Designing a minibinder against a globin from Oesophagostomum dentatum

The target is a globin from the parasitic nematode Oesophagostomum dentatum. Its site is a mostly helical surface, with loops contributing as well, where nonpolar side chains lie among charged ones.

Target sequence: MVSAADVRKLTSASMATVPVSSPSDKTKHGNDFYQYFFTHHPEVRKYFKGAENYAADDVAKSERFDKLGNDILLAVHVLTETYENDNVFRGVCRDVINRHVEGGRHLDPALWKQFCSIWVAWLESKGAKISADQKAAWDTLSVTFNEECQKHLAALGQPHL

Starting binder, 63 residues: KFDIKDLTPFELMEYTKQVVQEESKTFTEKERKRLIKLAADGDAEGLMEFVEKLEKKYGVDLN

This is the structural model for those sequences.
Amino acid sequence: MVSAADVRKLTSASMATVPVSSPSDKTKHGNDFYQYFFTHHPEVRKYFKGAENYAADDVAKSERFDKLGNDILLAVHVLTETYENDNVFRGVCRDVINRHVEGGRHLDPALWKQFCSIWVAWLESKGAKISADQKAAWDTLSVTFNEECQKHLAALGQPHL
Amino acid sequence: KFDIKDLTPFELMEYTKQVVQEESKTFTEKERKRLIKLAADGDAEGLMEFVEKLEKKYGVDLN
Repeated sequence: MVSAADVRKLTSASMATVPVSSPSDKTKHGNDFYQYFFTHHPEVRKYFKGAENYAADDVAKSERFDKLGNDILLAVHVLTETYENDNVFRGVCRDVINRHVEGGRHLDPALWKQFCSIWVAWLESKGAKISADQKAAWDTLSVTFNEECQKHLAALGQPHL
Repeated sequence: KFDIKDLTPFELMEYTKQVVQEESKTFTEKERKRLIKLAADGDAEGLMEFVEKLEKKYGVDLN
């Protein structure tokens, strides 16, 4: 059984190559995630009004996805760092759901269950060497993340698993 | 306008996210990571001290 402290440490360490970046940085890790996301999971594009047919090159040139990319990268770093503090972690989960619902982005609820595996696959696509222990830590975080997301969706009267 | 030490742990993280996003072009990667870790630990006093250091270093107002 992996501890919450170990989950925090292992998941945070797995993202050493994709630190939270500024808009002025040449490397736009979060934008790169959306390029990956749209390339490997093109069905999610329907949730991005005006970008339903974007290819990776369209994402790469998009100021909108620079900002969205910075936001998601920060959010995931925050999720990993807060995992050791369950009430804060779950508050962050609920905030992620609130922002999507309030923004009119009503994802297939199964995507919240799948997100961390997609994120880890992206990290590997960037050359990260994700250890078995790190993958197990992401799986543990993913279970808690999905649990709180589905619970909050239900509380908001939204489609949920 | 508010005292960082009065924030709940969730509010401390929300404040930190805003600071990182609004001043992201200013701070180094290590500084952003330190801010996030201090907030995640609930270390309000450590965060306040580090914010003050960054304010002096960069000539900014983060509160």

Every structure, contact and outcome described here comes from computational prediction, and none has been measured.

The binder meets the site with two helices. Helix 1 runs across target L74, V78, T82, G91 and V92 and reaches the charged D71, D95 and R99. Helix 2 touches the target loop at P19 to S21 and continues toward target E81, T82 and R8. Each design is made from, and compared with, the best design so far.

The replacement F10N, in helix 1, has a roughly neutral predicted effect and is not kept. Binder F10 rests against target G91 and V92, whereas the smaller, polar asparagine only grazes N87, V88 and G91. Binder M13 also loses its contact with target T82. The lost packing does not explain why the design fares about as well.

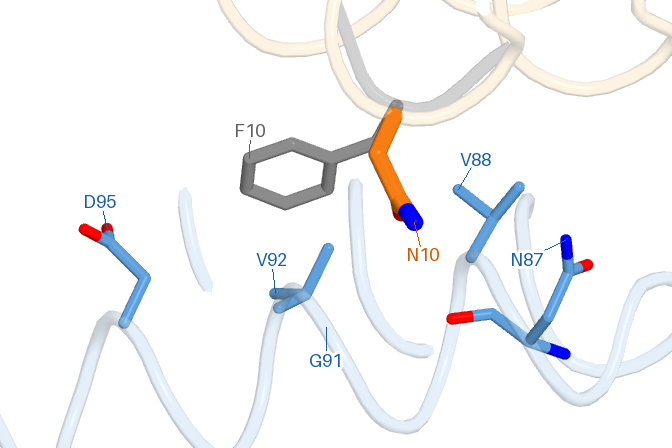
F10N near target V88, G91 and V92, with the old side chain in gray, the new one in orange and target residues in blue. Dashes in these pictures mark polar contacts in a single prediction; some don't hold up in repeat predictions, and the text doesn't count them.

For M13H, the predicted effect is strongly negative. Binder M13, in helix 1, lies against target V78 and T82, and with histidine there the binder cannot be placed reliably on the target. A rigid, polar ring is probably a poor substitute for a flexible, nonpolar chain on this surface.

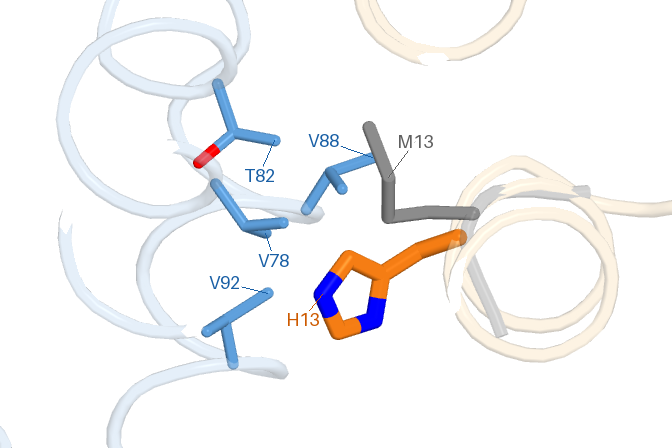
M13H laid onto the earlier design's pose, with target V78, T82, V88 and V92.

D41E, in helix 2, has a large negative predicted effect. Binder D41 forms a salt bridge with target R8. Glutamate keeps the charge, yet no dependable complex emerges, which suggests that side-chain length matters here as well as charge.

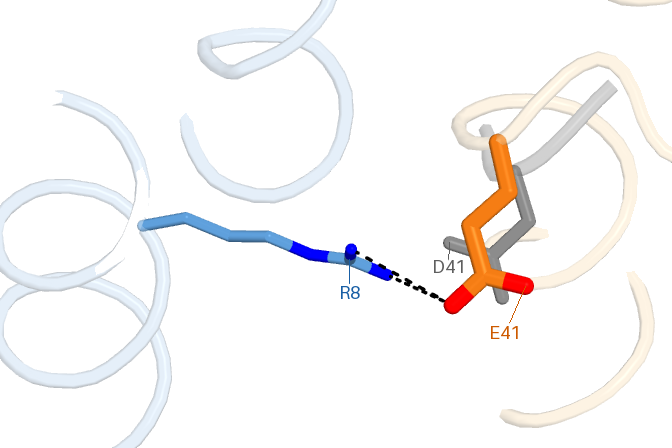
D41E beside target R8.

With A40K, the predicted effect is sharply negative. The small binder A40, in helix 2, sits against target E81 and T82. Lysine could in principle pair with E81, but the binding arrangement becomes uncertain, perhaps because the long chain lacks room or brings positive charge near target R8.

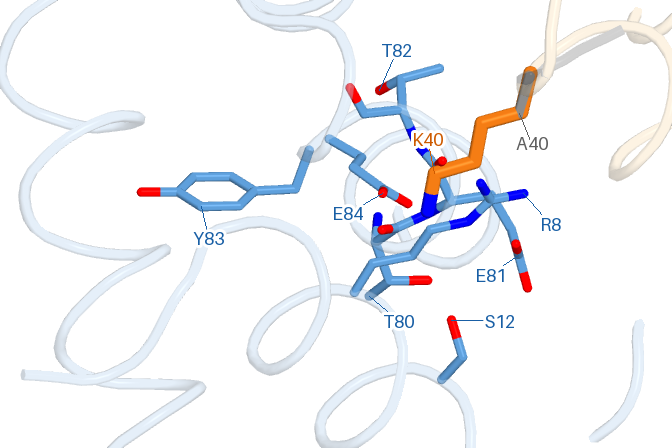
A40K laid onto the earlier design's pose, with target residues including R8, E81 and T82.

The pair P9L/K37R has a strongly negative predicted effect. Beforehand, binder P9 in helix 1 only brushes target N85 and V88, while binder K37 in helix 2 lies near the likewise positive target R8. The new design has no reliable placement. Losing proline may alter the start of the helix, or the bulkier arginine may sit badly by R8, but the two cannot be separated.

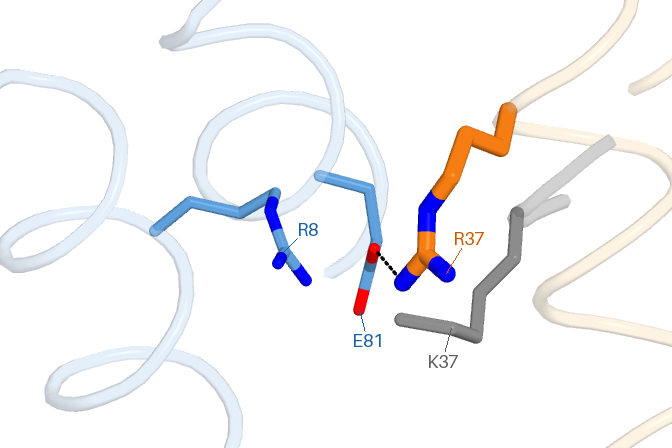
K37R with target R8 and E81.

For E14K/E29D, the predicted effect is positive, and this becomes the best design so far. In helix 1, binder E14 pairs with target R99 but lies close to the negative D95. Lysine gives up the R99 pairing and turns that repulsion into a salt bridge with D95. In helix 2, binder D29 touches target P19 just as E29 does. Elsewhere, binder F10 gains contact with D95, and binder R32 loses its salt bridge to target D25. The charge reversal is a plausible source of the gain, although neither replacement is tested alone.

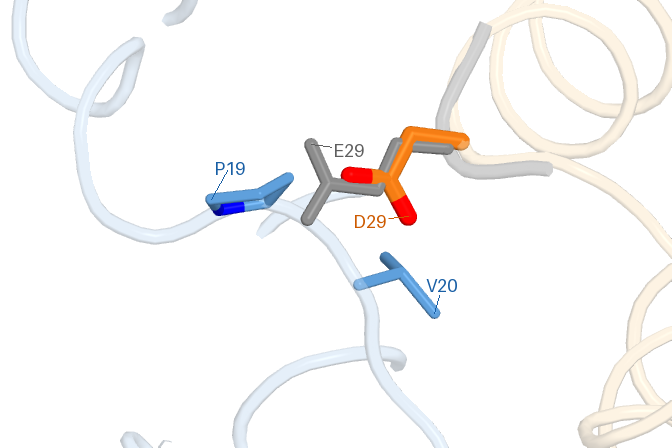
E29D with target P19 and V20.

Adding K17D has a strongly negative predicted effect. Binder K17, in helix 1, lays its long chain across target L74 and V78, with its charge near the positive R99. Aspartate would remove that repulsion, but it leaves no trustworthy model of the complex. A short, charged group probably covers the nonpolar patch poorly, and target D95 may repel it.

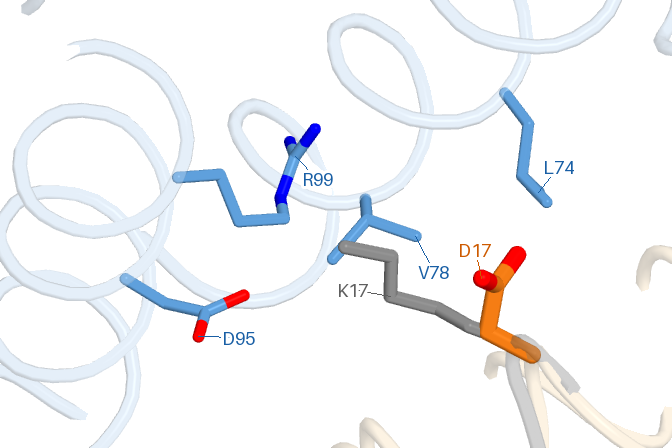
K17D laid onto the earlier design's pose, with target L74, V78, D95 and R99.

The predicted effect of K37Y is large and negative. In the best design so far, binder K37 makes a salt bridge with target E81 despite being near R8. Tyrosine cannot supply that charge pairing, which may be why the binder's position becomes uncertain, though the bulk of the ring could also contribute.

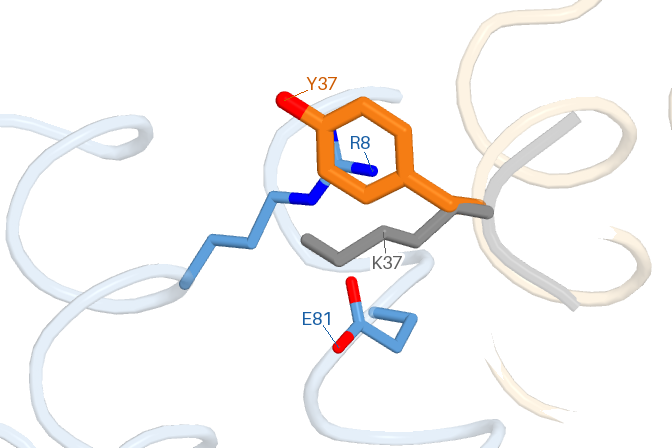
K37Y with target R8 and E81.

K17F has a positive predicted effect and is carried forward with E14K/E29D. Where binder K17 touches target L74 and V78, phenylalanine lies against L74 and A75 and puts no positive charge near R99. Binder M13 gains contact with target V88, while binder Q21 loses contact with L74. The likely benefit is an uncharged ring whose shape suits this nonpolar patch.

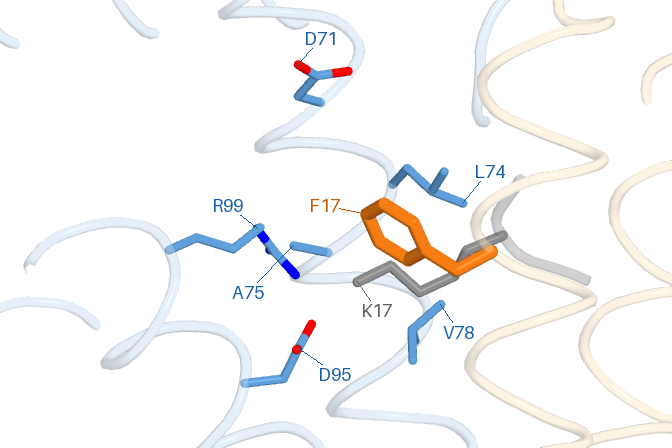
K17F among target residues including L74, A75, V78 and R99.

With S24F, in helix 1, the predicted effect is strongly negative. Binder S24 only skims target S21, and the much larger phenylalanine finds no lasting contact. Helix 2 meanwhile loses the D29 contact with target P19, the R32 hydrogen bond to the backbone of target V20, and the K37 salt bridge with target E81. The ring seems to disturb how that helix is seated.

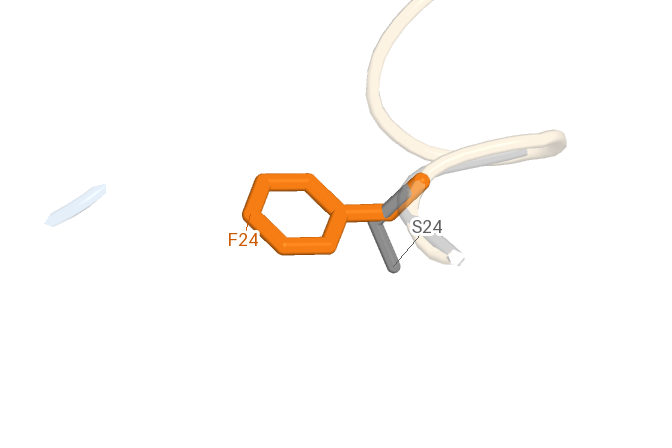
S24F, with the old binder laid onto the new pose.

S24F/F50L also has a large negative predicted effect. This time binder F24 does lie against target V20, S21 and N70, while binder position 50, in helix 3, makes no consistent target contact with either side chain. The binder again loses the D29 contact with target P19 and the K37 salt bridge with target E81, and the new packing apparently does not compensate.

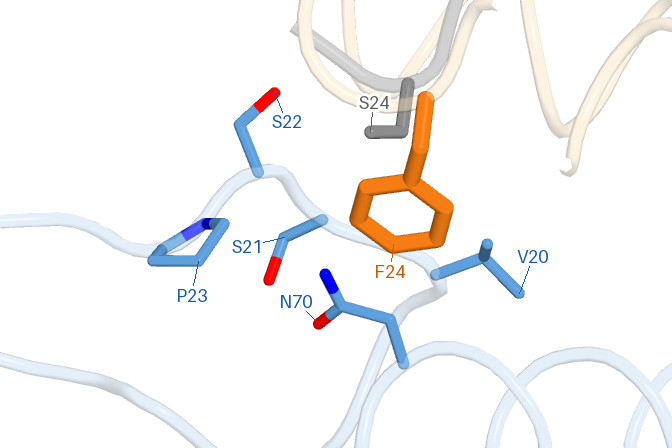
S24F with target V20, S21, S22, P23 and N70.

For V20A/S24F, the predicted effect is heavily negative. Binder V20, in helix 1, touches target L74, but neither A20 nor F24 holds a contact, and the binder shifts. Binder F10 leaves target V92, binder Q21 loses its hydrogen bond to target D71, and binder D29 leaves target P19. That last loss recurs in each design with F24, suggesting that bulk here disrupts the fit against the loop.

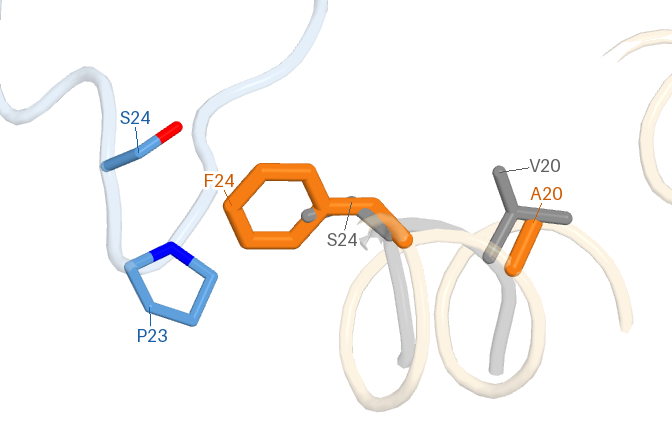
V20A/S24F near target P23 and S24, with the old binder laid onto the new pose.

K14N/V20S gives a strongly negative predicted effect. Asparagine lacks the charge that pairs binder K14 with target D95, and serine is smaller and more polar than the valine that covers target L74. No convincing complex is obtained, and either replacement in helix 1, or both, could be responsible.

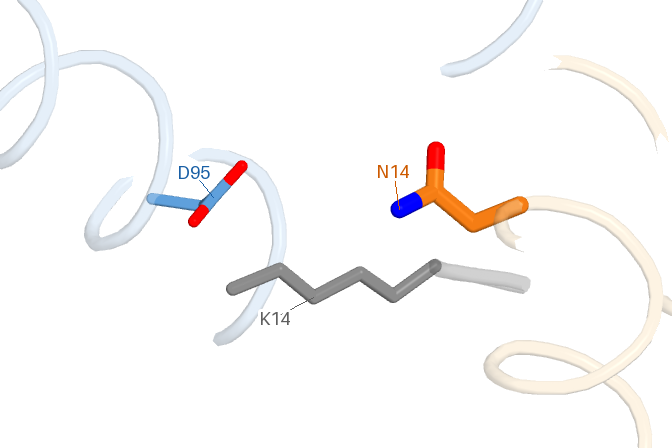
K14N laid onto the earlier design's pose, with target D95.

The predicted effect of F17L/D29T is sharply negative. Binder L17 touches target L74, H77 and V78, in place of the ring's contacts with L74 and A75, while binder T29 fails to hold target P19. The binder as a whole sits differently. Nonpolar character alone may not be enough at position 17, although the replacement at 29 could equally be the cause.

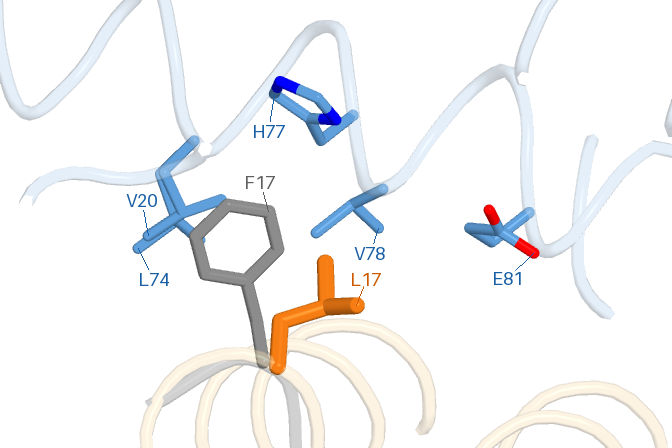
F17L near target L74, H77 and V78, with the old binder laid onto the new pose.

V20E/R32M has a large negative predicted effect. Glutamate puts a charge where binder V20 meets target L74. Methionine, in helix 2, cannot donate the hydrogen bond that binder R32 makes to the backbone of target V20, and the packing against target V20 and S21 goes too. Neither new side chain stays in contact, and the binder shifts: its F10 moves from target G91 and V92 to A75, and its M13 leaves target T82. Either replacement could account for the result.

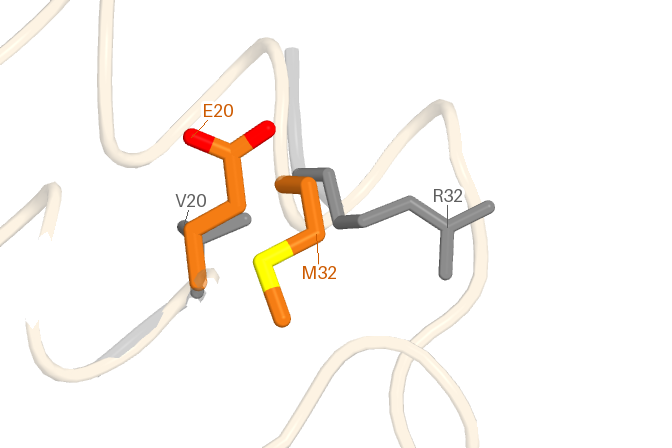
V20E/R32M, with the old binder laid onto the new pose.

For E45D, the predicted effect is about neutral, and the replacement is not kept. Binder position 45 is in helix 3, where neither acidic side chain engages the target consistently, so little change is unsurprising. Binder I36 gains contact with target L74 without evident benefit.

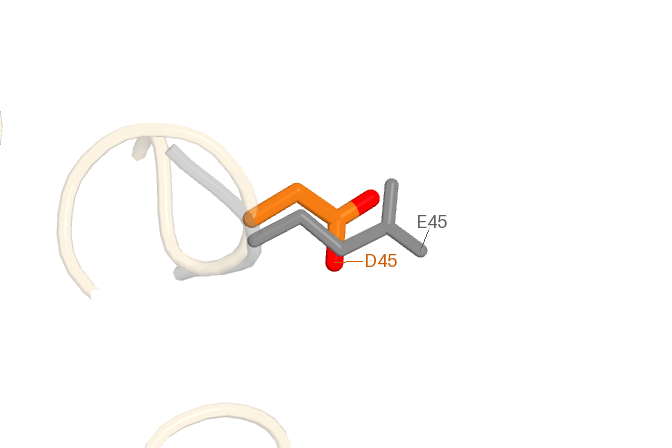
A close view of E45D on the binder.

V20A on its own has a strongly negative predicted effect. Alanine still reaches target L74, but other contacts rearrange. Binder Q21 gains a hydrogen bond to target R99, binder I36 meets L74, and binder D29 moves from target P19 to S21. Binder F10 loses target V92, and binder K37 loses its salt bridge with target E81. Valine's larger, branched nonpolar chain may set how the binder sits, which would also fit the paired designs carrying alanine, serine or glutamate here.

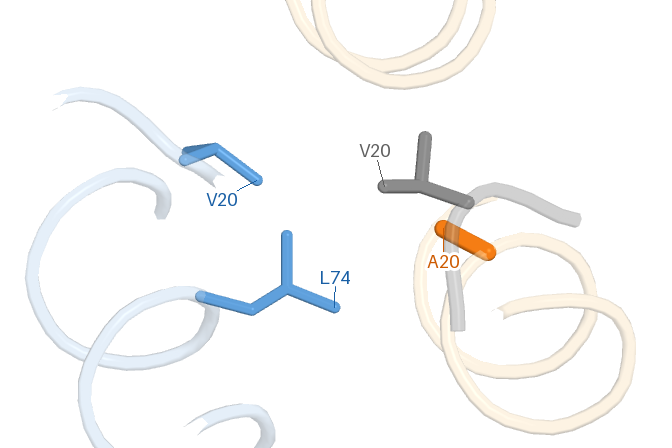
Binder V20A with target V20 and L74.

The best design overall is E14K/K17F/E29D. Relative to the start, the combined predicted effect is strongly positive, and the interface is modelled with confidence.

Final binder sequence: KFDIKDLTPFELMKYTFQVVQEESKTFTDKERKRLIKLAADGDAEGLMEFVEKLEKKYGVDLN

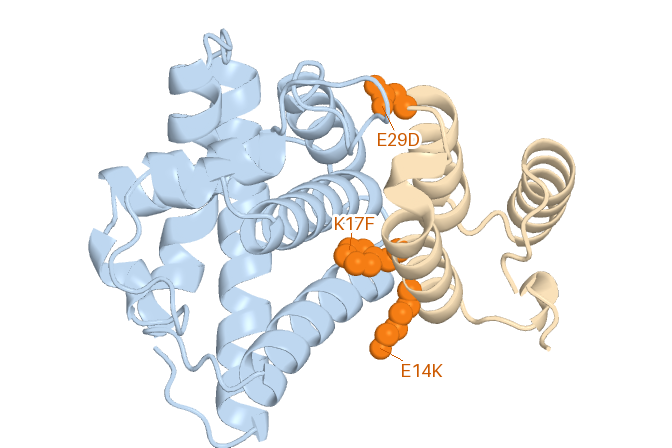
The whole final complex, with the target in pale blue, the binder in pale orange and the side chains of E14K/K17F/E29D as orange spheres.

Against this target, the predictions favor a nonpolar face on binder helix 1: a flexible M13 against target V78, T82 and V88, an aromatic F17 against target L74 and A75, and a branched V20 against L74. Polar partners flank this face, with binder K14 pairing with target D95 and binder Q21 hydrogen bonding to target D71, though K14 is never tested alone and Q21 is never varied. Binder F10 covers target G91 and V92 but tolerates asparagine in the starting design.

On binder helix 2, the predictions favor a small A40 against target E81 and T82, a lysine at 37 to pair with E81, and aspartate over glutamate at 41 for target R8. Binder D29 and R32 hold the target loop at P19 to S21, although the evidence for each comes only from paired replacements. For predicted binding, the replacements to avoid in the binder are a polar ring at 13, an acid at 17, a smaller or polar residue at 20, an aromatic ring at 24 or 37, and a long, charged chain at 40.